A binder for this site on the anti-sigma factor antagonist from Nonomuraea faces a mixed surface. Leucines and valines lie among arginines, glutamates and glutamines, so covering nonpolar side chains risks burying polar groups without partners. The structures and binding effects described here are predictions from modelled interfaces, and none is measured.

Target: MSPLILSCRELPGGVLITVAGELDSSNSDKLQTYAERYCRLGADMVLDLHGLTFLDSRGLHVLLRLQAAVRAQGGVLRLADVQELPARVLEITGVRQALVIEPDVRQAIAAMRERRPDDARLPGGR

Starting antibody Fv: VH: QVQLQQSGPRLVRPSQTLSLTCAISGDSVTSDFAGSNWIRQSPSRGLEWLGYTFYFLSWFNDYAVSVKSRITVNPDTSRNQFTLQLNSVTPEDTALYYCARRRLHSPLDYWGQGTLVTVSS VL: QSALTQPASVSGSPGQSITISCTGTSSDIGRGYLVSWYQQHPDKAPKVLLYYVSNRPSGVSSRFSGSKSGNTASLTISGLQAEDQADYHCSSIDNGGQLVFGGGTKLTVL

Predicted starting complex, target first:
Amino acid sequence: MSPLILSCRELPGGVLITVAGELDSSNSDKLQTYAERYCRLGADMVLDLHGLTFLDSRGLHVLLRLQAAVRAQGGVLRLADVQELPARVLEITGVRQALVIEPDVRQAIAAMRERRPDDARLPGGR
Amino acid sequence: QVQLQQSGPRLVRPSQTLSLTCAISGDSVTSDFAGSNWIRQSPSRGLEWLGYTFYFLSWFNDYAVSVKSRITVNPDTSRNQFTLQLNSVTPEDTALYYCARRRLHSPLDYWGQGTLVTVSS
Amino acid sequence: QSALTQPASVSGSPGQSITISCTGTSSDIGRGYLVSWYQQHPDKAPKVLLYYVSNRPSGVSSRFSGSKSGNTASLTISGLQAEDQADYHCSSIDNGGQLVFGGGTKLTVL
């Protein structure tokens, strides 16, 4: 099974996490544990999924759990650059409507900045 | 055939908690990705989505920003129903409350009959 | 809190076509194809007419059609009939995951 490769870059108001490889039951806990370290009060999260080539139901469940965790802290989880096979999974399951998906990372960051014109501003501090 | 039957009080005093119940027949509250929603309608605000819950390997919810601090939507799997709890109500919460469910790939397909709730002393 | 703007009312005569607009922003209507339309008769719950911009559920007349251009979605009713007199609501999902509705349009059949 392909390794799951994760990296992060801090953004004003949040974090960008790059996810590459395959996301399934064998490695989904790795993504959850990694991303939770960056889940902080009021912070948004962008997942760059350009390198994600495979997604199964357990990987999908982790994406939903991450969204819930980010929302509990007052932020928004955005998925960017979703490739064909993962996009098909989101569409077949109907989860597409429950997730916030942007065409690419630039647009995901722009959407994040529209919600947070001042990167020190939190949902509760508006 | 899926049917939604609402129950709950029609009059609630300010500062109290509004509780409504939506009973489901012809489907399960645990059906994968079937979102169980609450929506309200008033002359001043029109239709307003309040929140939902759904099941996929575990339970998930989301709530409208305007009520997020006061609302809970809970499933009750043993009775095949879901509930709305809206805390600390004011007269601005007076509205016609609907429960509604969506199926996979659909918007809100099934609606309850509606419950007119008045918040006044 | 409507993020989507609809005309408050429209009218038409039997047999005519009418169009109801629903204008949002790049953060909702403009994001993609998650646009729905509901019909609501007096004292009734809303009923789905269209979803994914233009898809009709089973049992909805082909007289109802939908389209989207940029930040504006449109519901078109052709061959207008007396029973089409109702309120019409659009909805979308915004970039924060919120389900949002338009303010509603009252259609009067003359």
């Amino acid at each position: 099974m392909s390794p799951l490769i994760l990296s992060c870059r801090e953004l004003p108001g949040g974090v960008l996490i790059t996810v590459a490889g395959e996301l399934d039951s064998s490695n989904s806990d790795k993504l959850q544990t990694y991303a939770e370290r960056y889940c902080r009060l009021g912070a948004d999260m962008v997942l760059d999924l350009h390198g994600l080539t495979f997604l199964d139901s357990r990987g999908l469940h982790v994406l939903l759990r991450l969204q819930a965790a980010v929302r509990a802290q007052g932020g928004v989880l955005r998925l960017a650059d979703v490739q064909e096979l993962p996009a098909r999974v989101l569409e077949i399951t109907g989860v597409r409507q429950a997730l916030v998906i942007e065409p690419d990372v630039r647009q995901a960051i722009a959407a994040m900045r529209e919600r947070r014109p001042d990167d020190a501003r939190l949902p509760g501090g508006r | 055939q899926v049917q939604l039957q609402q129950s709950g009080p029609r009059l609630v005093r300010p500062s109290q908690t509004l509780s409504l119940t939506c009973a489901i027949s012809g489907d399960s509250v645990t059906s994968d990705f079937a979102g169980s929603n609450w929506i309200r309608q008033s002359p001043s605000r029109g239709l307003e989505w309040l929140g939902y819950t759904f099941y996929f390997l575990s339970w998930f919810n989301d709530y409208a920003v305007s009520v997020k601090s006061r609302i809970t939507v809970n499933p009750d799997t043993s009775r095949n129903q879901f509930t709305l709890q809206l805390n600390s109500v004011t007269p601005e919460d007076t509205a016609l409350y609907y429960c509604a469910r969506r199926r996979l790939h659909s918007p809100l397909d099934y609606w309850g009959q509606g419950t007119l709730v008045t918040v006044s002393s | 809190q409507s993020a989507l703007t609809q005309p408050a009312s429209v009218s038409g005569s039997p047999g005519q076509s009418i169009t109801i607009s629903c204008t949002g922003t790049s953060s909702d209507i403009g994001r993609g194809y998650l646009v729905s339309w509901y019909q609501q008769h007096p004292d009734k719950a809303p009923k789905v007419l269209l979803y994914y911009v233009s898809n009709r559920p089973s049992g909805v007349s082909s007289r109802f059609s939908g389209s989207k251009s940029g930040n504006t979605a449109s519901l078109t009713i052709s061959g207008l009939q007396a029973e089409d007199q109702a309120d019409y609501h659009c909805s979308s999902i915004d970039n924060g995951g919120q389900l949002v509705f338009g303010g509603g349009t009252k259609l009067t059949v003359l």

Numbering is sequential along each chain. Binder residues are marked VH or VL, and unmarked residues belong to the target. The starting design is the first lead.

## Candidate 1: VH 52 and 102

VH Tyr52 to Lys accompanies VH Arg102 to Asn. The tyrosine grazes Ala98, and the arginine grazes Gly94 and Gln97. The candidate comes out behind in the prediction. It has no reliable pose, and such light contacts do not explain the loss.

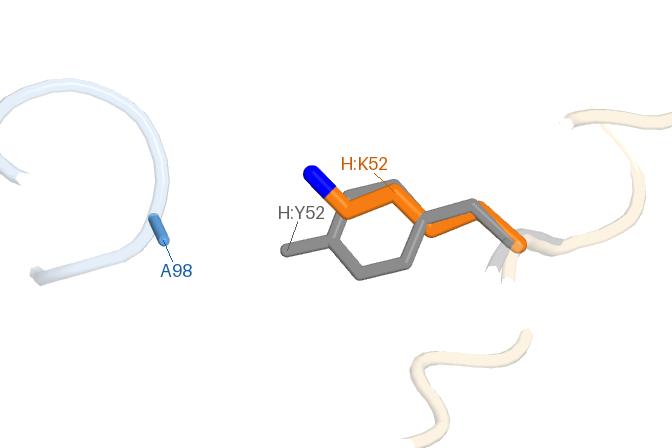
VH Tyr52 to Lys near Ala98, overlaid on the lead's pose, with the old side chain gray, the new orange and target residues blue. In every panel, a dashed line is a polar contact in that particular model; the text goes by what most predictions agree on, which may be fewer bonds.

## Candidate 2: VL 32

VL Gly32 to Tyr adds a side chain at a CDR-L1 position lacking steady contact. The modelled interface improves greatly, making this the current lead. The tyrosine lies against Val100 and Glu102 and hydrogen-bonds to the latter, probably anchoring the loop to that strand. VL Arg31 also gains contact with Ala111 and a salt bridge to Glu114.

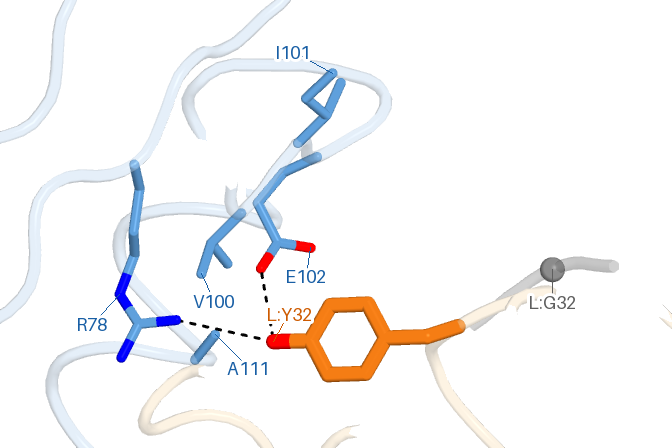
VL Gly32 to Tyr near Arg78, Val100 and Glu102.

## Candidate 3: VH 33

VH Phe33 to Asn replaces a CDR-H1 ring resting on Leu60, Thr93 and Val95. This is expected to be a much weaker binder. Its placement is uncertain, but a small polar amide probably covers this largely nonpolar patch poorly.

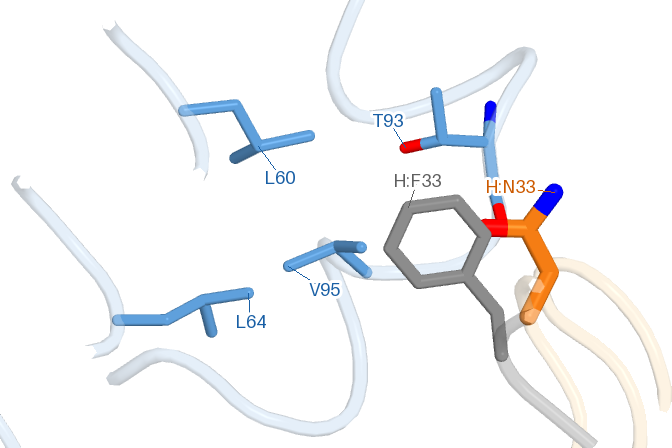
VH Phe33 to Asn, overlaid near Leu60, Thr93 and Val95.

## Candidate 4: VH 58 and VL 52

VH Ser58 to Tyr alters a hydrogen-bond partner of His61, while VL Tyr52 to Ser removes a ring from Gln97. The pair falls far behind in the prediction, without a dependable pose. Crowding by the new ring or loss of the old one could be responsible.

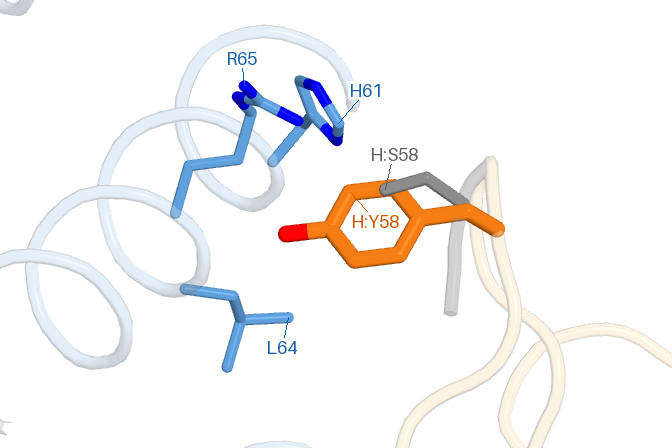
VH Ser58 to Tyr near His61, Leu64 and Arg65.

## Candidate 5: VH 61, 104 and 107

The changes are VH Asn61 to Leu, VH Leu104 to Ala and VH Pro107 to Val. The old leucine rests on Thr93, while the asparagine and proline only brush Arg71 and Gln97, respectively. The candidate comes out ahead in the prediction and becomes the current lead.

None of the new residues makes substantial contact. VL Tyr52 now meets Glu91, while VH His105 loses contacts at Glu91 and Ile92, and VH Lys68 its bond to Arg71. CDR-H3 may settle differently, but the contacts do not explain the gain.

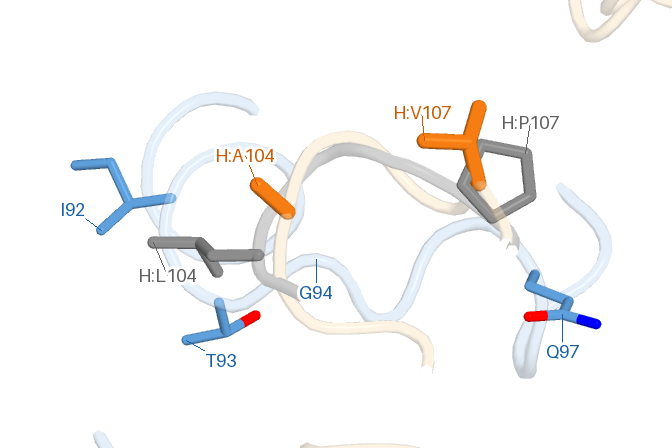
VH Leu104 to Ala and VH Pro107 to Val near Thr93 and Gln97.

## Candidate 6: VH 57 and 102, VL 34

VH Leu57 to Gly, VH Arg102 to Gln and VL Leu34 to Phe come together. In the current lead, VH Leu57 touches His61, VH Arg102 hydrogen-bonds to Gln97 and the Gly94 backbone, and VL Leu34 skims Arg96. The modelled interface deteriorates sharply, leaving no clear pose. Glutamine may be too short for the arginine's bonds, though the other changes could also matter.

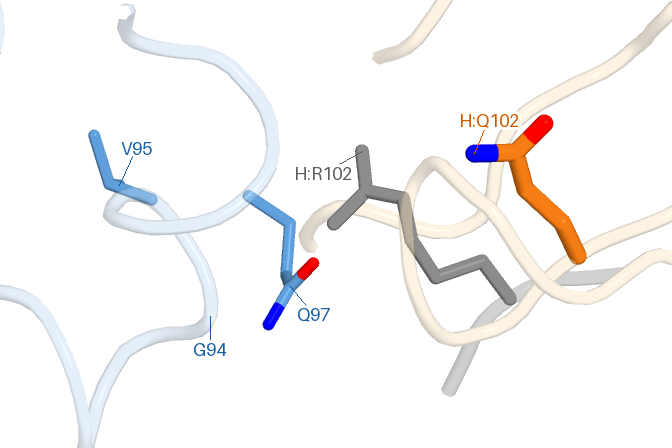
VH Arg102 to Gln near Gly94, Val95 and Gln97.

## Candidate 7: VH 106, VL 31 and 95

This candidate combines VH Ser106 to Ile, VL Arg31 to Gly and VL Asn95 to Asp. The serine bonds to the backbone of Gly94 and Gln97, the arginine to Gln107 and Glu114, and the asparagine to Arg78 and Ala111. Much weaker binding is expected. No trustworthy pose emerges, plausibly because several polar links are disturbed at once.

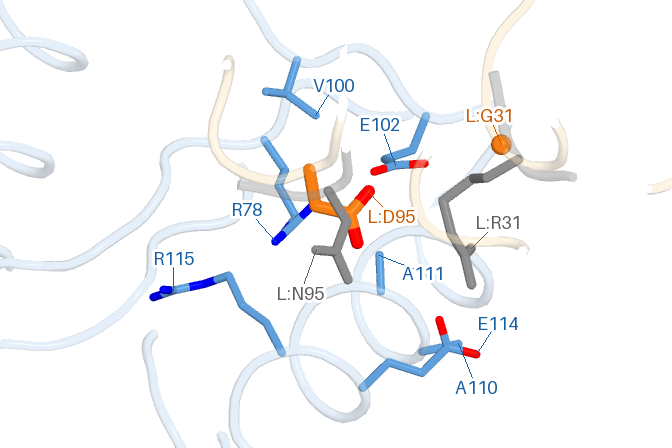
VL Asn95 to Asp and VL Arg31 to Gly, overlaid near Arg78, Ala111 and Glu114.

## Candidate 8: VH 60

VH Phe60 to Asp swaps out a CDR-H2 ring lying across His61, Leu64 and Arg65. The prediction puts it far behind and cannot place it reliably. Despite the nearby arginine, this helix face probably needs nonpolar cover that a carboxylate cannot supply.

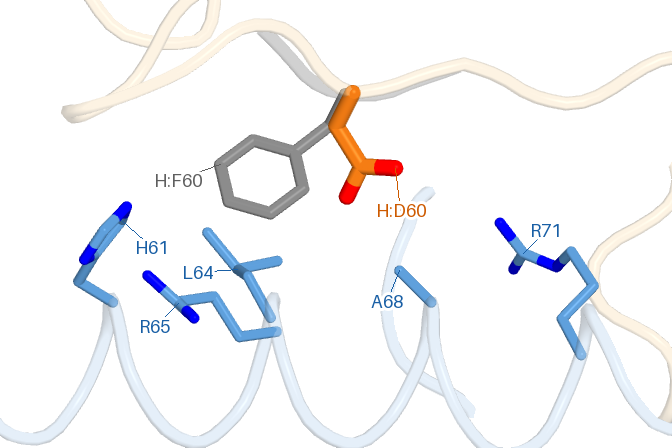
VH Phe60 to Asp, overlaid near His61, Leu64 and Arg65.

## Candidate 9: VH 33, 56 and 102

VH Phe33 to Glu joins VH Phe56 to Ala and VH Arg102 to Gly. The first ring covers Leu60, Thr93 and Val95, the second covers Ser57, Leu60 and His61, and the arginine bonds to Gly94 and Gln97. The modelled interface deteriorates severely, and the pose is unresolved. Lost packing and hydrogen bonds are likely causes, though their shares cannot be separated.

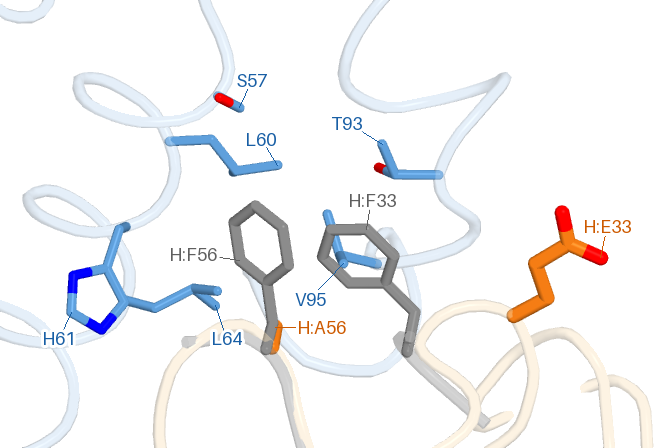
VH Phe56 to Ala and VH Phe33 to Glu, overlaid near Leu60, His61 and Val95.

## Candidate 10: VL 32

VL Tyr32 to Trp enlarges a residue that sits on Val100 and Glu102 and, in the current lead, hydrogen-bonds to Arg78 and Glu102. A far weaker binder is expected. With no credible pose the reason is tentative, but tryptophan lacks the hydroxyl and may be too bulky.

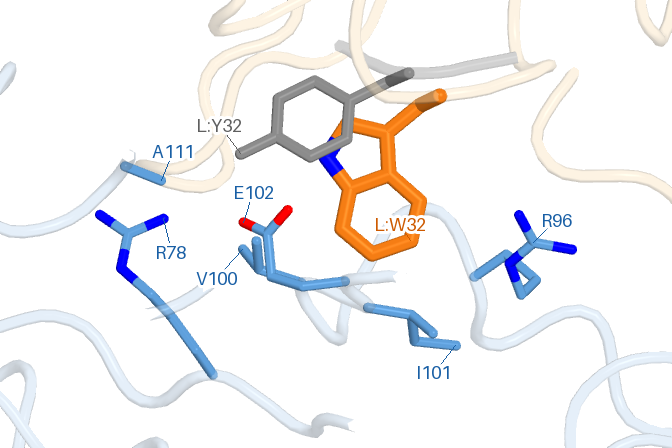
VL Tyr32 to Trp, overlaid near Arg78, Val100 and Glu102.

## Candidate 11: VL 95

VL Asn95 to Ser shortens a CDR-L3 residue that touches Arg115, bonds to the Ala111 backbone and uses its own backbone to bond to Arg78. It comes out far behind in the prediction. Serine keeps only the Arg78 bond, and VL Arg31 loses a bond to Gln107. Asparagine's extra reach toward the helix appears to matter.

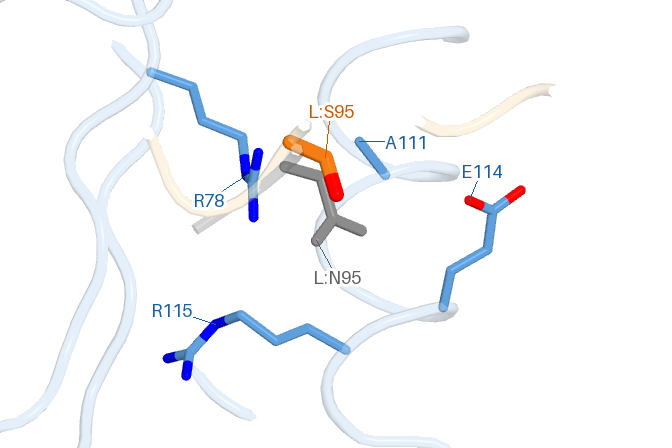
VL Asn95 to Ser near Arg78, Ala111 and Arg115.

## Candidate 12: VL 31

VL Arg31 to Asn replaces a residue that hydrogen-bonds to Gln107, leans on Ala111 and pairs with Glu114. The modelled interface deteriorates greatly, and new contacts cannot be assigned. A short, neutral amide presumably cannot span these partners or replace the salt bridge.

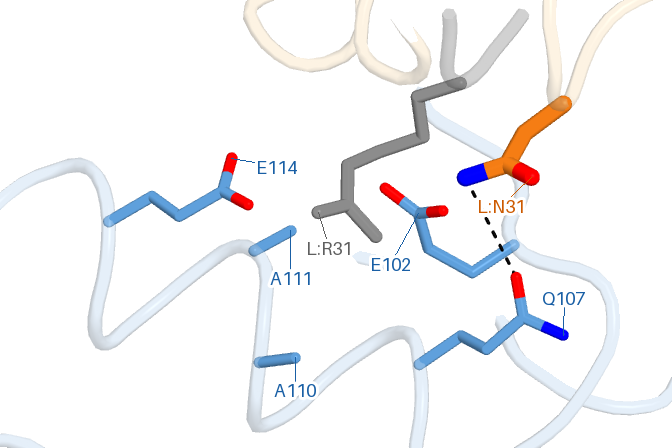
VL Arg31 to Asn near Gln107, Ala111 and Glu114.

## Candidate 13: VH 58 and 61

VH Ser58 to Glu comes with VH Leu61 to Asn, which restores the starting residue. The serine hydrogen-bonds to His61, and the leucine scarcely reaches Arg71. This is expected to be a stronger binder, and it becomes the current lead.

Glutamate keeps the His61 bond, lies against His61 and Arg65, and forms a salt bridge with Arg65. The asparagine's backbone bonds to Arg71, while VH Phe56 loses contact with Leu60. Charge pairing is a plausible benefit, but either change may contribute.

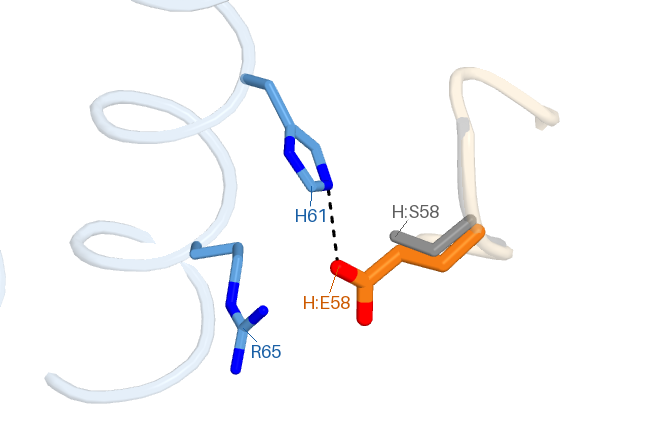
VH Ser58 to Glu near His61 and Arg65.

## Candidate 14: VH 106

VH Ser106 to Gly trims a residue that touches Gln97 and bonds to its backbone. The candidate comes out behind in the prediction. Glycine only grazes Gly94 and Gln97. The lost bond and a looser loop probably outweigh the renewed contact of VH Phe56 with Leu60.

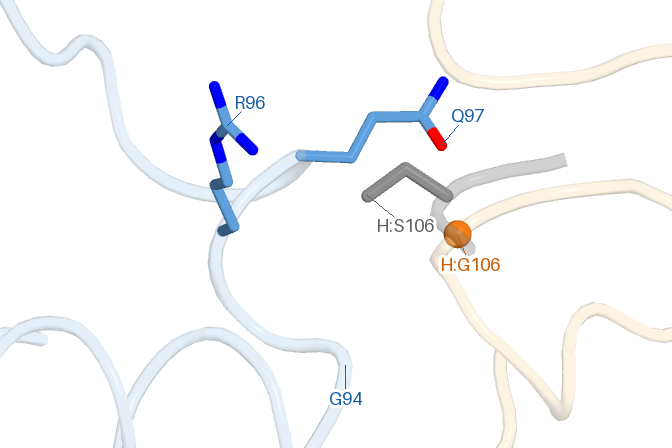
VH Ser106 to Gly near Gly94, Arg96 and Gln97.

## Candidate 15: VH 57, VL 31 and 96

Here the changes are VH Leu57 to Thr, VL Arg31 to Thr and VL Gly96 to Asn. The leucine contacts His61, the arginine engages Gln107, Ala111 and Glu114, and the glycine brushes Val76, Val100 and Arg115. Predicted binding is much weaker, with no settled pose. Losing the arginine may suffice, as candidate 12 suggests.

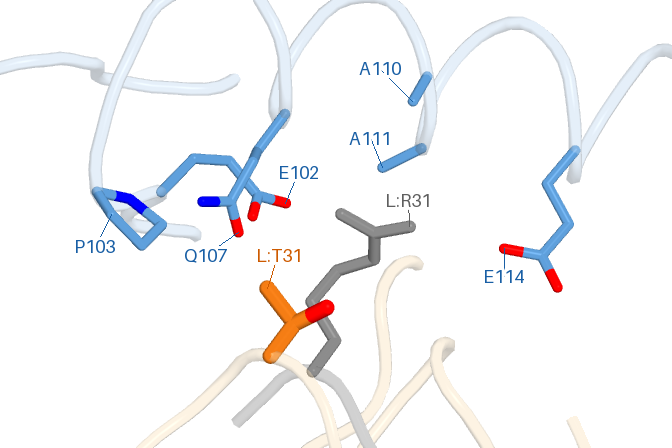
VL Arg31 to Thr near Gln107, Ala111 and Glu114.

## Candidate 16: VH 33 and 58

VH Phe33 to Thr alters the contact with Leu60, Thr93 and Val95, and VH Glu58 to Asn alters that with His61 and Arg65. The pair lands far behind in the prediction. Its geometry is uncertain, but giving up both a ring and a salt bridge is probably costly.

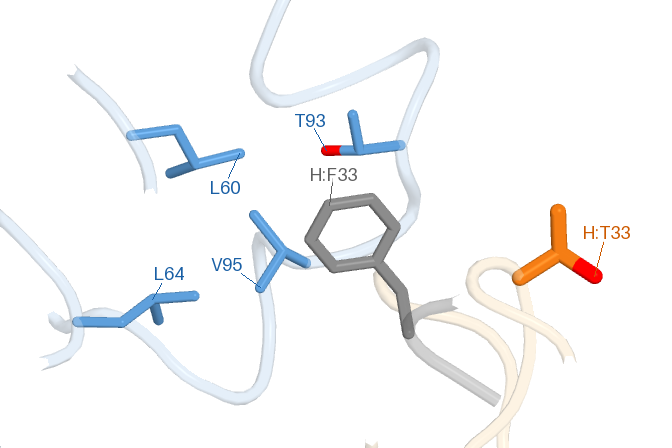
VH Phe33 to Thr, overlaid near Leu60, Thr93 and Val95.

## What the target wants

Candidate 13 is the best overall, far ahead of the start in the prediction and with a confidently modelled interface. It carries VH Ser58 to Glu, VH Leu104 to Ala, VH Pro107 to Val and VL Gly32 to Tyr.

Final design: VH: QVQLQQSGPRLVRPSQTLSLTCAISGDSVTSDFAGSNWIRQSPSRGLEWLGYTFYFLEWFNDYAVSVKSRITVNPDTSRNQFTLQLNSVTPEDTALYYCARRRAHSVLDYWGQGTLVTVSS VL: QSALTQPASVSGSPGQSITISCTGTSSDIGRYYLVSWYQQHPDKAPKVLLYYVSNRPSGVSSRFSGSKSGNTASLTISGLQAEDQADYHCSSIDNGGQLVFGGGTKLTVL

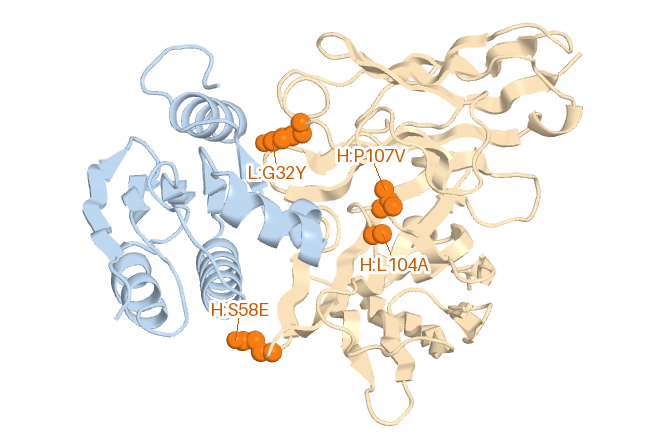
The final complex, with the target pale blue, the binder pale orange and side chains differing from the start as orange spheres.

The predictions favor aromatic cover for the nonpolar patch, with VH Phe33 on Leu60, Thr93 and Val95, and VH Phe60 on His61, Leu64 and Arg65. VH Phe54, VH Phe56 and VH Leu57 extend this cover, although none is tested alone.

Around it, they favor polar side chains of matching charge and reach. Single changes support VL Tyr32 at Glu102, VL Arg31 at Glu114, VL Asn95 at Ala111 and VH Ser106 at Gln97. The evidence is less direct for VH Glu58 at Arg65 and VH Arg102 at Gly94 and Gln97. The predictions argue against making the central rings small and polar, shortening the hydrogen-bonding side chains, or treating tryptophan as a stand-in for VL Tyr32.